Q: How can a small helical binder hold a surface where exposed hydrophobic side chains sit among acidic and basic ones? The target is a UBC core domain-containing protein from Cyanophyceae, and the binder is an 80-residue minibinder.

Target: MSIRDERLTNDYRALQRLCAFNEPVKIKILEKRGEPPDYYRIQLSNCKGVESVSSNIPKYRTEHIIVISNFPSEYPDPGKLPNVTMETPIFHPNVFSHGGFCFKGGELEKLNQPLDALVKRVISMIQYEIRRFGVPANSNARDWANINQHLFPLSTDSTTSQSKPNLTWR

Starting binder: QELEKEHERVGKLYQSAVKQYEKTKKKYANAKASKDGDDDDADEEADDLLEDLKDLARFIKFLKSLYDAFQEQLEKEASQ

The predicted pose of the binder on its target:
Amino acid sequence: MSIRDERLTNDYRALQRLCAFNEPVKIKILEKRGEPPDYYRIQLSNCKGVESVSSNIPKYRTEHIIVISNFPSEYPDPGKLPNVTMETPIFHPNVFSHGGFCFKGGELEKLNQPLDALVKRVISMIQYEIRRFGVPANSNARDWANINQHLFPLSTDSTTSQSKPNLTWR
Amino acid sequence: QELEKEHERVGKLYQSAVKQYEKTKKKYANAKASKDGDDDDADEEADDLLEDLKDLARFIKFLKSLYDAFQEQLEKEASQ
Repeated sequence: MSIRDERLTNDYRALQRLCAFNEPVKIKILEKRGEPPDYYRIQLSNCKGVESVSSNIPKYRTEHIIVISNFPSEYPDPGKLPNVTMETPIFHPNVFSHGGFCFKGGELEKLNQPLDALVKRVISMIQYEIRRFGVPANSNARDWANINQHLFPLSTDSTTSQSKPNLTWR
Repeated sequence: QELEKEHERVGKLYQSAVKQYEKTKKKYANAKASKDGDDDDADEEADDLLEDLKDLARFIKFLKSLYDAFQEQLEKEASQ
């Protein structure tokens, strides 16, 4: 009987509840490994983020796949977080070019977040709802974000500046 | 034994989490006081700290429950 295994079991139950009830972003576990699970591949749908930026103009993406893995042996000690990696492309100040999330210097580093809370925080980061970027993993994205808040994924301007679904217009 | 070591570890984590909760609570009160001055940055900080407090409360509840469960098991083994 270990705190790590009890926490991993509790995390799985919490994530299952999140998958069943979360809106507007849909969350689906595509793959899990271990008993209790310590590896997840998760699909996020209706989760608008920035895929890339060209000439200051963002290209948005609403479908993402993240991998949560490498839970530390000291889990759930404070600051002992699993790795979170984007499989799908993203342009974000706190995401390295290889897709890894950087939580260093942020509030998550000080806390032991339950897995459902971690996933919800990742969703908020993808959607640029968290605006305190700390030490950036992507300086170009930090620089872009500092002067382009009107183009953040959930901004009203973001819906009019794209060739994406303008379902009805003249 | 290993249960005794895990029990001690949970107890230390619990004490640490309670200390962090109280520290974060003070930061929240300070940010909330600044919020009364129509400061959007203070509003965002207060909202972030509130989420931190909720996460800490869940962790503390988990640790307390697990601590009590380990204590009960240790007492049961000692009575045998």

A: It has to cover nonpolar patches without stranding charges. Every structure and outcome discussed here is computed, not measured. Residues belong to the binder unless marked as the target's.

Q: With the starting binder as the reference, what does p.Glu6Leu/p.Arg9Gln/p.Asp55Leu/p.Leu66Ala do?

A: It is expected to hurt badly, and no reliable pose emerges. In the reference, Glu6 hydrogen-bonds to the backbone of target Ile3, Leu66 rests against that residue, and Arg9 pairs with target Asp77. Disturbing these together may unseat the binder.

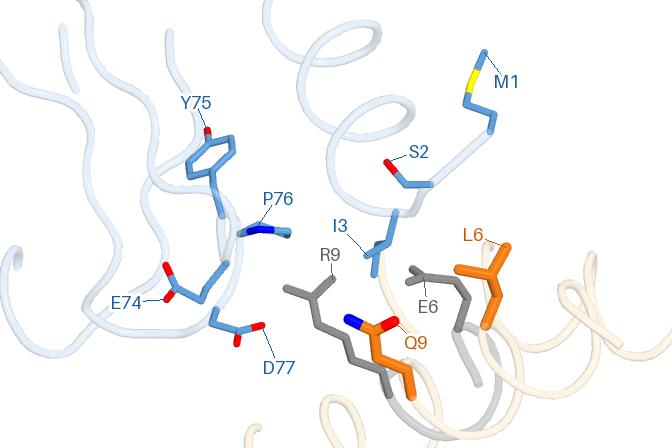
p.Arg9Gln and p.Glu6Leu near target Ile3 and Asp77, with old side chains gray, new ones orange and target residues blue. In every panel, a dashed line is a polar contact in that particular model; some don't hold up in repeat predictions, and the text doesn't count them.

Q: What about p.Lys19Gln/p.Glu44Met/p.Asp52Asn/p.Phe70Tyr?

A: This candidate underperforms in silico. Asn52 replaces an acid near target Glu107 with a backbone hydrogen bond, but the pose shifts. Position 70 leaves target Met1 for target Arg17, and Leu56 loses target Leu111.

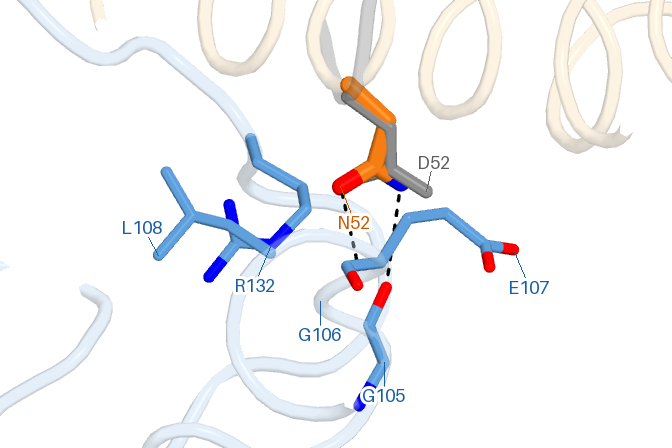
p.Asp52Asn near target Gly105 and Glu107, with the old binder overlaid on the new pose.

Q: And p.Leu13Lys/p.Glu45Gln/p.Asp48Gln/p.Phe62Arg?

A: The calculation strongly disfavors it, and the pose is uncertain. Phe62 normally lies on target Ile3, Glu6 and Arg7, where an arginine could bury charge beside another arginine. Asp48's salt bridge to target Arg132 is also given up.

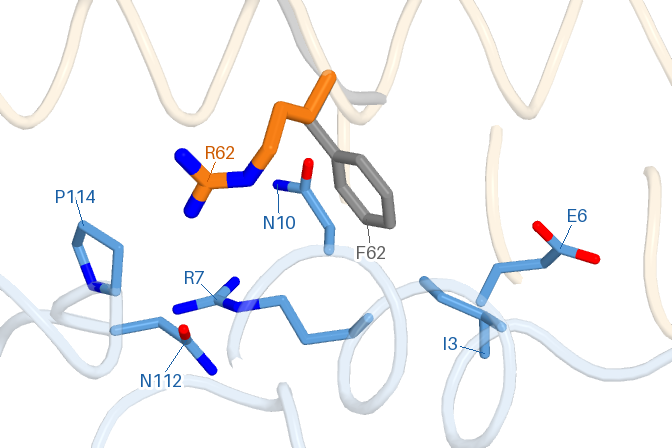
p.Phe62Arg near target Ile3, Glu6 and Arg7, with the variant overlaid on the earlier pose.

Q: How does p.Val10Ala/p.Glu44Gln/p.Asp55Asn/p.Phe59Asn fare?

A: It is expected to help, and becomes the reference. Asn55 settles against target Ala117, Glu51 gains a salt bridge to target Lys120, and Leu13 reaches target Ile3, although position 59 loses its packing on target Pro76. Smaller side chains at 10 and 59 may let the helices seat differently, but no swap is isolated.

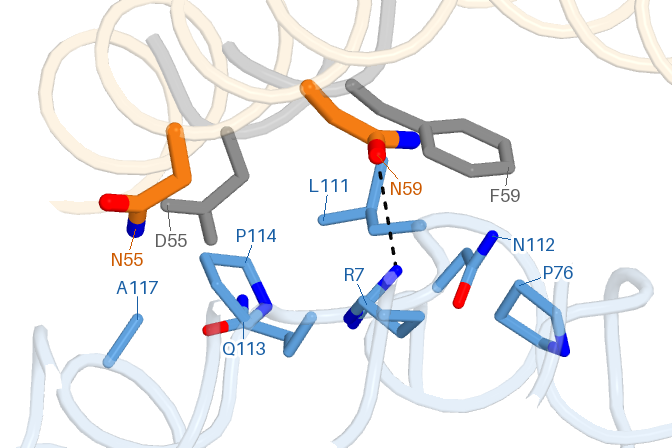
p.Asp55Asn and p.Phe59Asn near target Pro76, Asn112 and Ala117.

Q: What follows from p.Ala17Ser/p.Glu22Lys/p.Asn55Trp/p.Leu63Phe?

A: The modelled interaction gets stronger, so these swaps join the reference. In a shifted pose, Trp55 spreads across target Leu111, Gln113, Pro114 and Ala117, Phe63 reaches target Pro76, and Asn59 hydrogen-bonds to target Asn112. Broad rings plausibly suit these nonpolar surfaces. Positions 17 and 22 make no lasting contact.

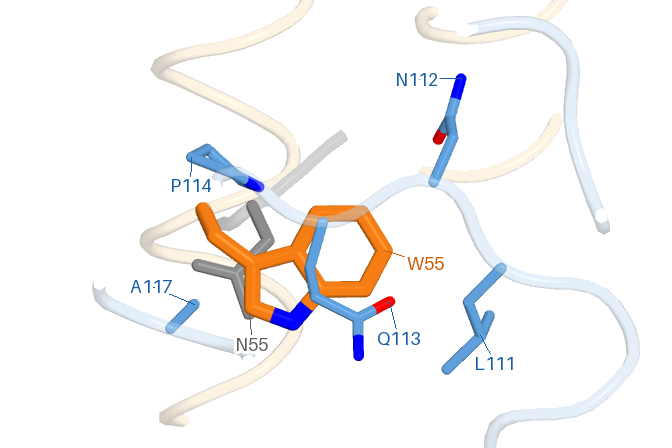
p.Asn55Trp against target Leu111, Gln113, Pro114 and Ala117.

Q: What happens with p.Glu6Asp/p.Leu13Met/p.Asp43Glu/p.Phe62Ile?

A: It underperforms severely in silico. Met13 adds contact with target Pro76, but the shorter Asp6 loses the backbone bond to target Ile3. Ile62 keeps target Asn10 while losing target Glu6 and Arg7, suggesting that hydrophobicity cannot replace the ring's reach.

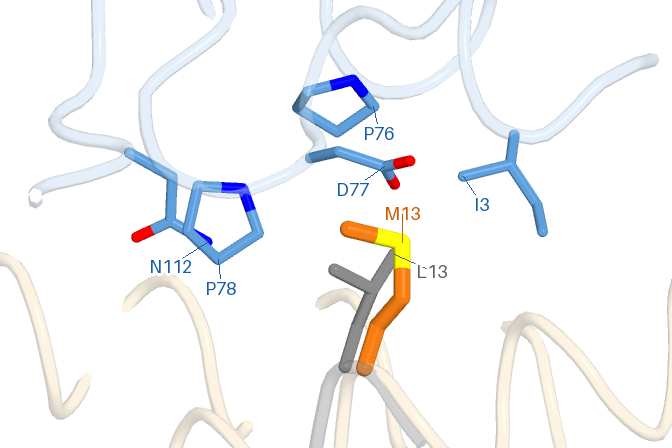
p.Leu13Met near target Ile3 and Pro76.

Q: And p.Arg9Trp/p.Arg58Tyr/p.Asn59Phe/p.Leu66Ile?

A: The modelled interaction gets much weaker. The binder docks differently, without the salt bridges from Arg9 to target Asp77 and Arg58 to target Asp116. The new rings find packing, which apparently cannot replace those pairs and Asn59's hydrogen bonds.

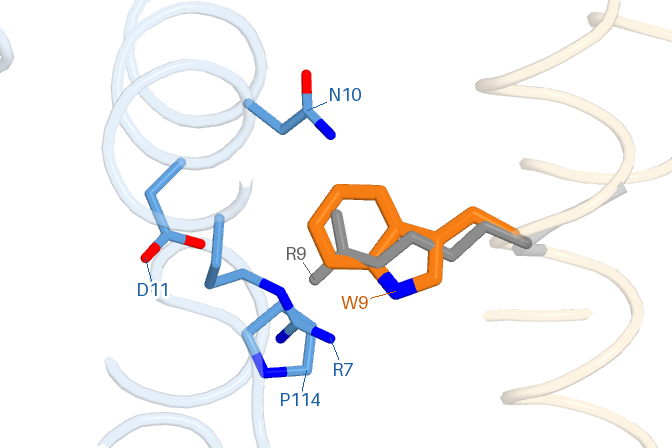
p.Arg9Trp near target Arg7, with the old binder overlaid on the new pose.

Q: What does p.Asp40Glu/p.Asp43Ala/p.Asp48Glu/p.Trp55Asn change?

A: It is about level in silico, so the reference stays. Asn55 trades broad packing for a hydrogen bond to target Gln113. Glu48 pairs with target Arg132 and Lys27 with target Glu107, perhaps offsetting the missing ring.

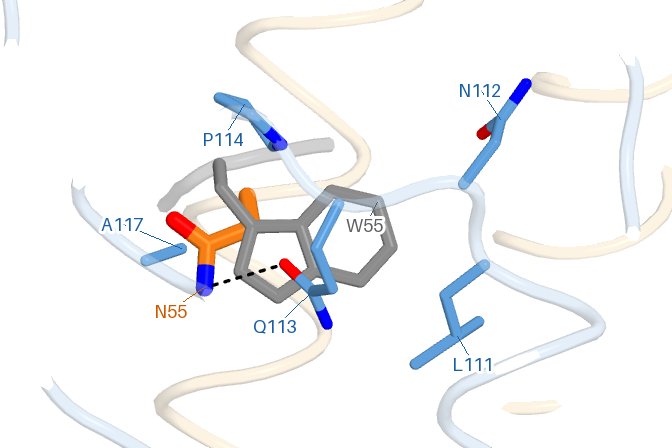
p.Trp55Asn near target Gln113 and Pro114.

Q: How about p.Ala10Lys/p.Glu51Asp/p.Arg58Leu/p.Phe70Pro?

A: This set is heavily disfavored by the calculation. Asp51 and Leu58 lose the salt bridges to target Lys120 and Asp116, respectively. Pro70 abandons target Met1 and Ile3, and may also distort its helix.

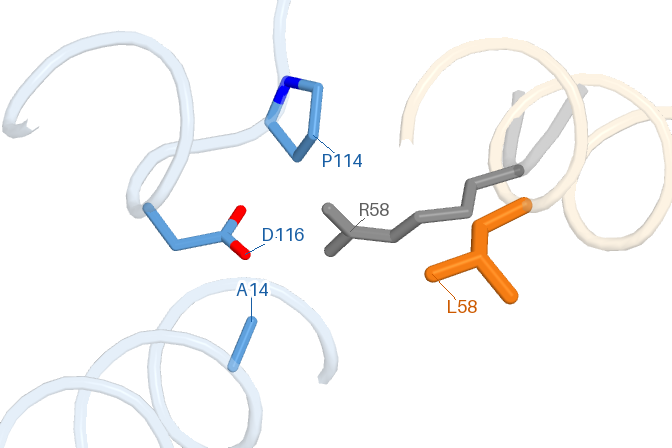
p.Arg58Leu near target Pro114 and Asp116.

Q: And p.Glu6Ala/p.Leu13Tyr/p.Gln44Met/p.Arg58His?

A: It is expected to hurt. Tyr13 gains a hydrogen bond to target Asp77, but Ala6 only grazes target Ile3, and His58 trades the bridge to target Asp116 for a bond to target Asn10. The losses seem to outweigh the gains.

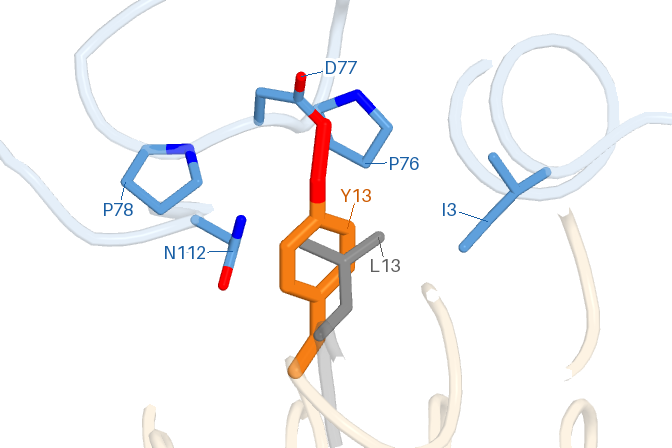
p.Leu13Tyr near target Ile3, Asp77 and Pro78.

Q: What comes of p.Glu6Gln/p.Arg9Ile/p.Asp48Pro/p.Ala69Pro?

A: The modelled interaction gets weaker. Gln6 and Ile9 still touch target Ile3, but the polar bonds from both positions disappear, including those to target Glu74, Tyr75 and Asp77. The prolines probably strain the second helix too.

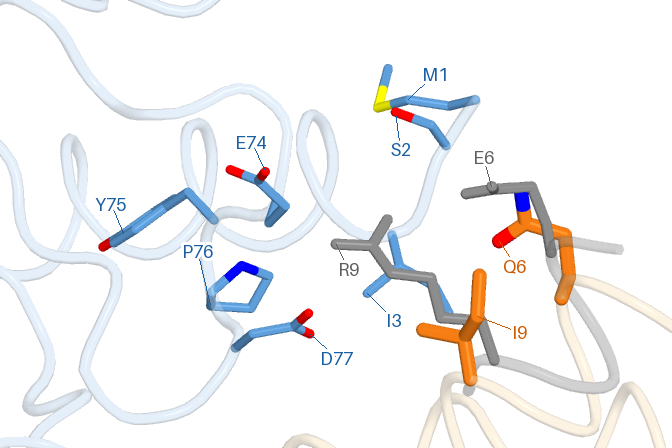
p.Arg9Ile and p.Glu6Gln near target Ile3, Glu74, Tyr75 and Asp77.

Q: How does p.Glu6Ile/p.Ala10Ile/p.Trp55Thr/p.Gln73Glu compare?

A: It underperforms in silico. Both isoleucines lean on target Ile3, but position 6 loses its backbone bond there. Thr55 retains only target Pro114 from the tryptophan's patch, so reduced coverage may contribute.

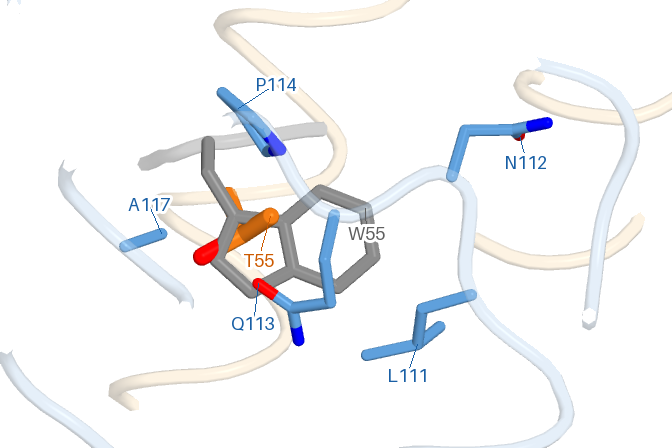
p.Trp55Thr near target Leu111, Pro114 and Ala117.

Q: And p.Leu13Met/p.Phe62Ile/p.Phe70Tyr/p.Gln73Met?

A: Expect it to hurt considerably, according to the prediction. The pose shifts, Met13 moves from target Ile3 to target Gln113 and Pro114, and positions 62 and 70 lose steady contact. The phenylalanines may be what holds the binder against the target's N-terminal end.

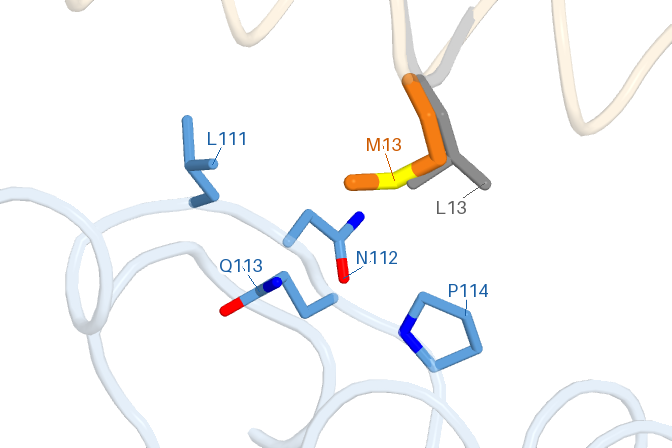
p.Leu13Met near target Gln113 and Pro114, with the old binder overlaid on the new pose.

Q: What about p.Arg9His/p.Gln44Ser/p.Arg58Lys/p.Ala69Leu?

A: The calculation is essentially indifferent, and the reference is kept. His9 still hydrogen-bonds to target Asp77, and Lys58 preserves the bridge to target Asp116, so keeping these partners may matter more than keeping arginine. Leu69 gains target Met1, while Glu51's bridge lapses.

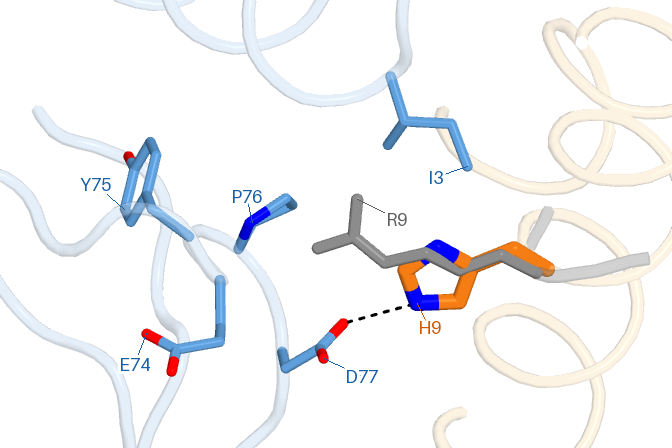
p.Arg9His near target Ile3 and Asp77.

Q: What does p.Asp40Leu/p.Glu45Asp/p.Trp55Lys/p.Phe62Ser do?

A: The modelled interaction weakens sharply. Lys55 keeps only target Ala117, and Ser62 merely brushes target Asn10. Removing both rings probably leaves too much surface uncovered.

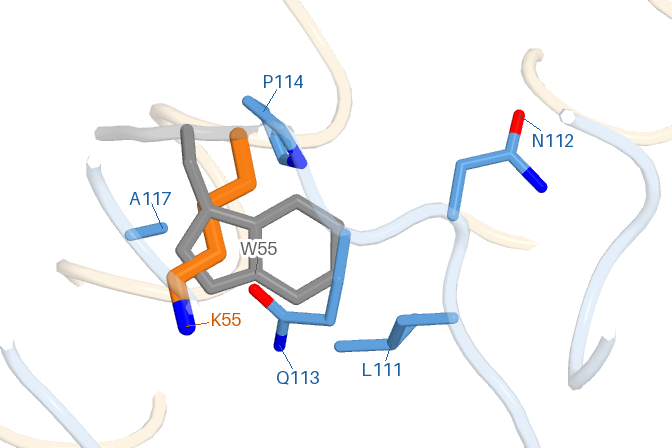
p.Trp55Lys near target Pro114 and Ala117.

Q: And p.Asp40Ala/p.Gln44Ser/p.Phe63Met/p.Phe70Glu?

A: It is strongly disfavored by the calculation. Met63 loses target Pro76, and Glu70 gives up packing on target Met1 and Ile3, a poor setting for a charge. Since swaps at 40 and 44 appear in level candidates, the lost rings are the likelier cause.

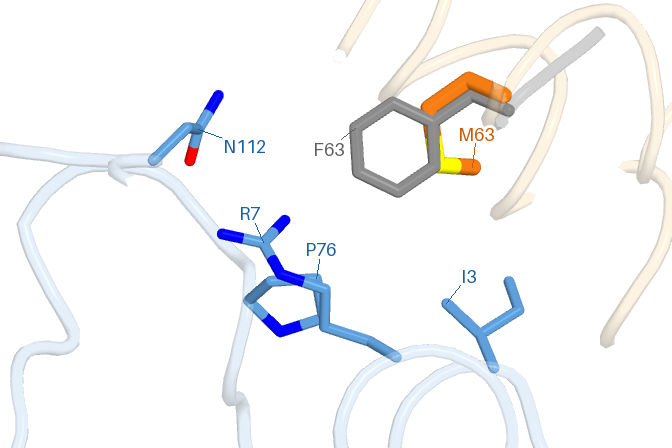
p.Phe63Met near target Ile3 and Pro76.

Q: How does p.Glu6Lys/p.Asp40His/p.Glu51Asp/p.Trp55Asp fare?

A: It is expected to hurt. Asp55 pairs with target Arg121, and other salt bridges form as the pose shifts. However, Asp51 misses target Lys120, most of the tryptophan's packing disappears, and Leu13 and Phe70 lose target Ile3 and Met1, respectively. Exposed charge pairs seem a poor exchange here.

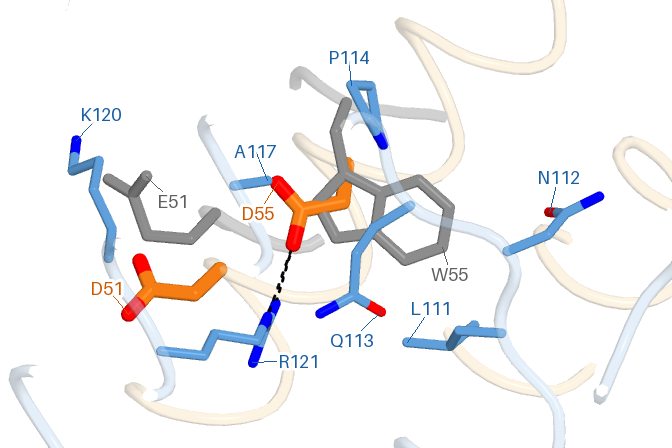
p.Trp55Asp and p.Glu51Asp near target Gln113, Lys120 and Arg121.

Q: Which design comes out best overall?

A: The reference carrying p.Val10Ala/p.Ala17Ser/p.Glu22Lys/p.Glu44Gln/p.Asp55Trp/p.Phe59Asn/p.Leu63Phe. It far outperforms the starting binder in silico, with a confidently predicted interface.

Its sequence: QELEKEHERAGKLYQSSVKQYKKTKKKYANAKASKDGDDDDADQEADDLLEDLKWLARNIKFFKSLYDAFQEQLEKEASQ

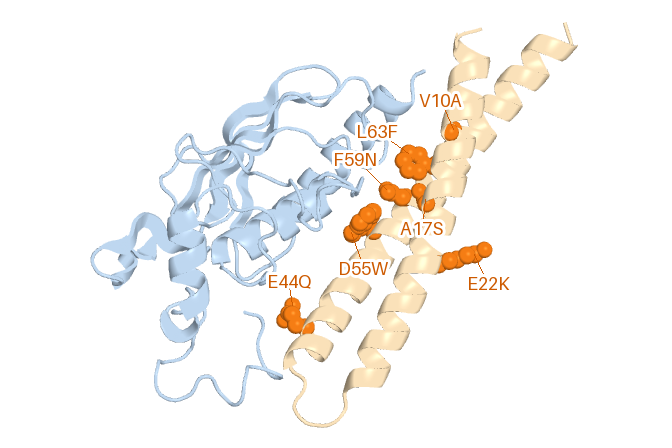
The final complex, with the target pale blue, the binder pale orange and side chains that differ from the start as orange spheres.

Q: What does this target want from a binder?

A: Because the swaps come in groups, the roles of individual positions are inferred. The predictions favor nonpolar cover for target Met1 and Ile3 from Leu13, Leu66 and Phe70, with Phe62 lying along the target's first helix and Phe63 on target Pro76. Trp55 suits the patch around target Pro114, although asparagine is tolerated alongside new salt bridges.

Around that packing, they favor Glu6 bonding to the backbone of target Ile3, arginine or histidine at 9 for target Asp77, and arginine or lysine at 58 for target Asp116. Asn59 suits target Arg7 and Asn112, while Glu51's bridge to target Lys120 appears more dispensable.

They disfavor replacing the phenylalanines, putting prolines in the helices, and trading the polar anchors at 6, 9 and 58 for hydrophobic contact alone.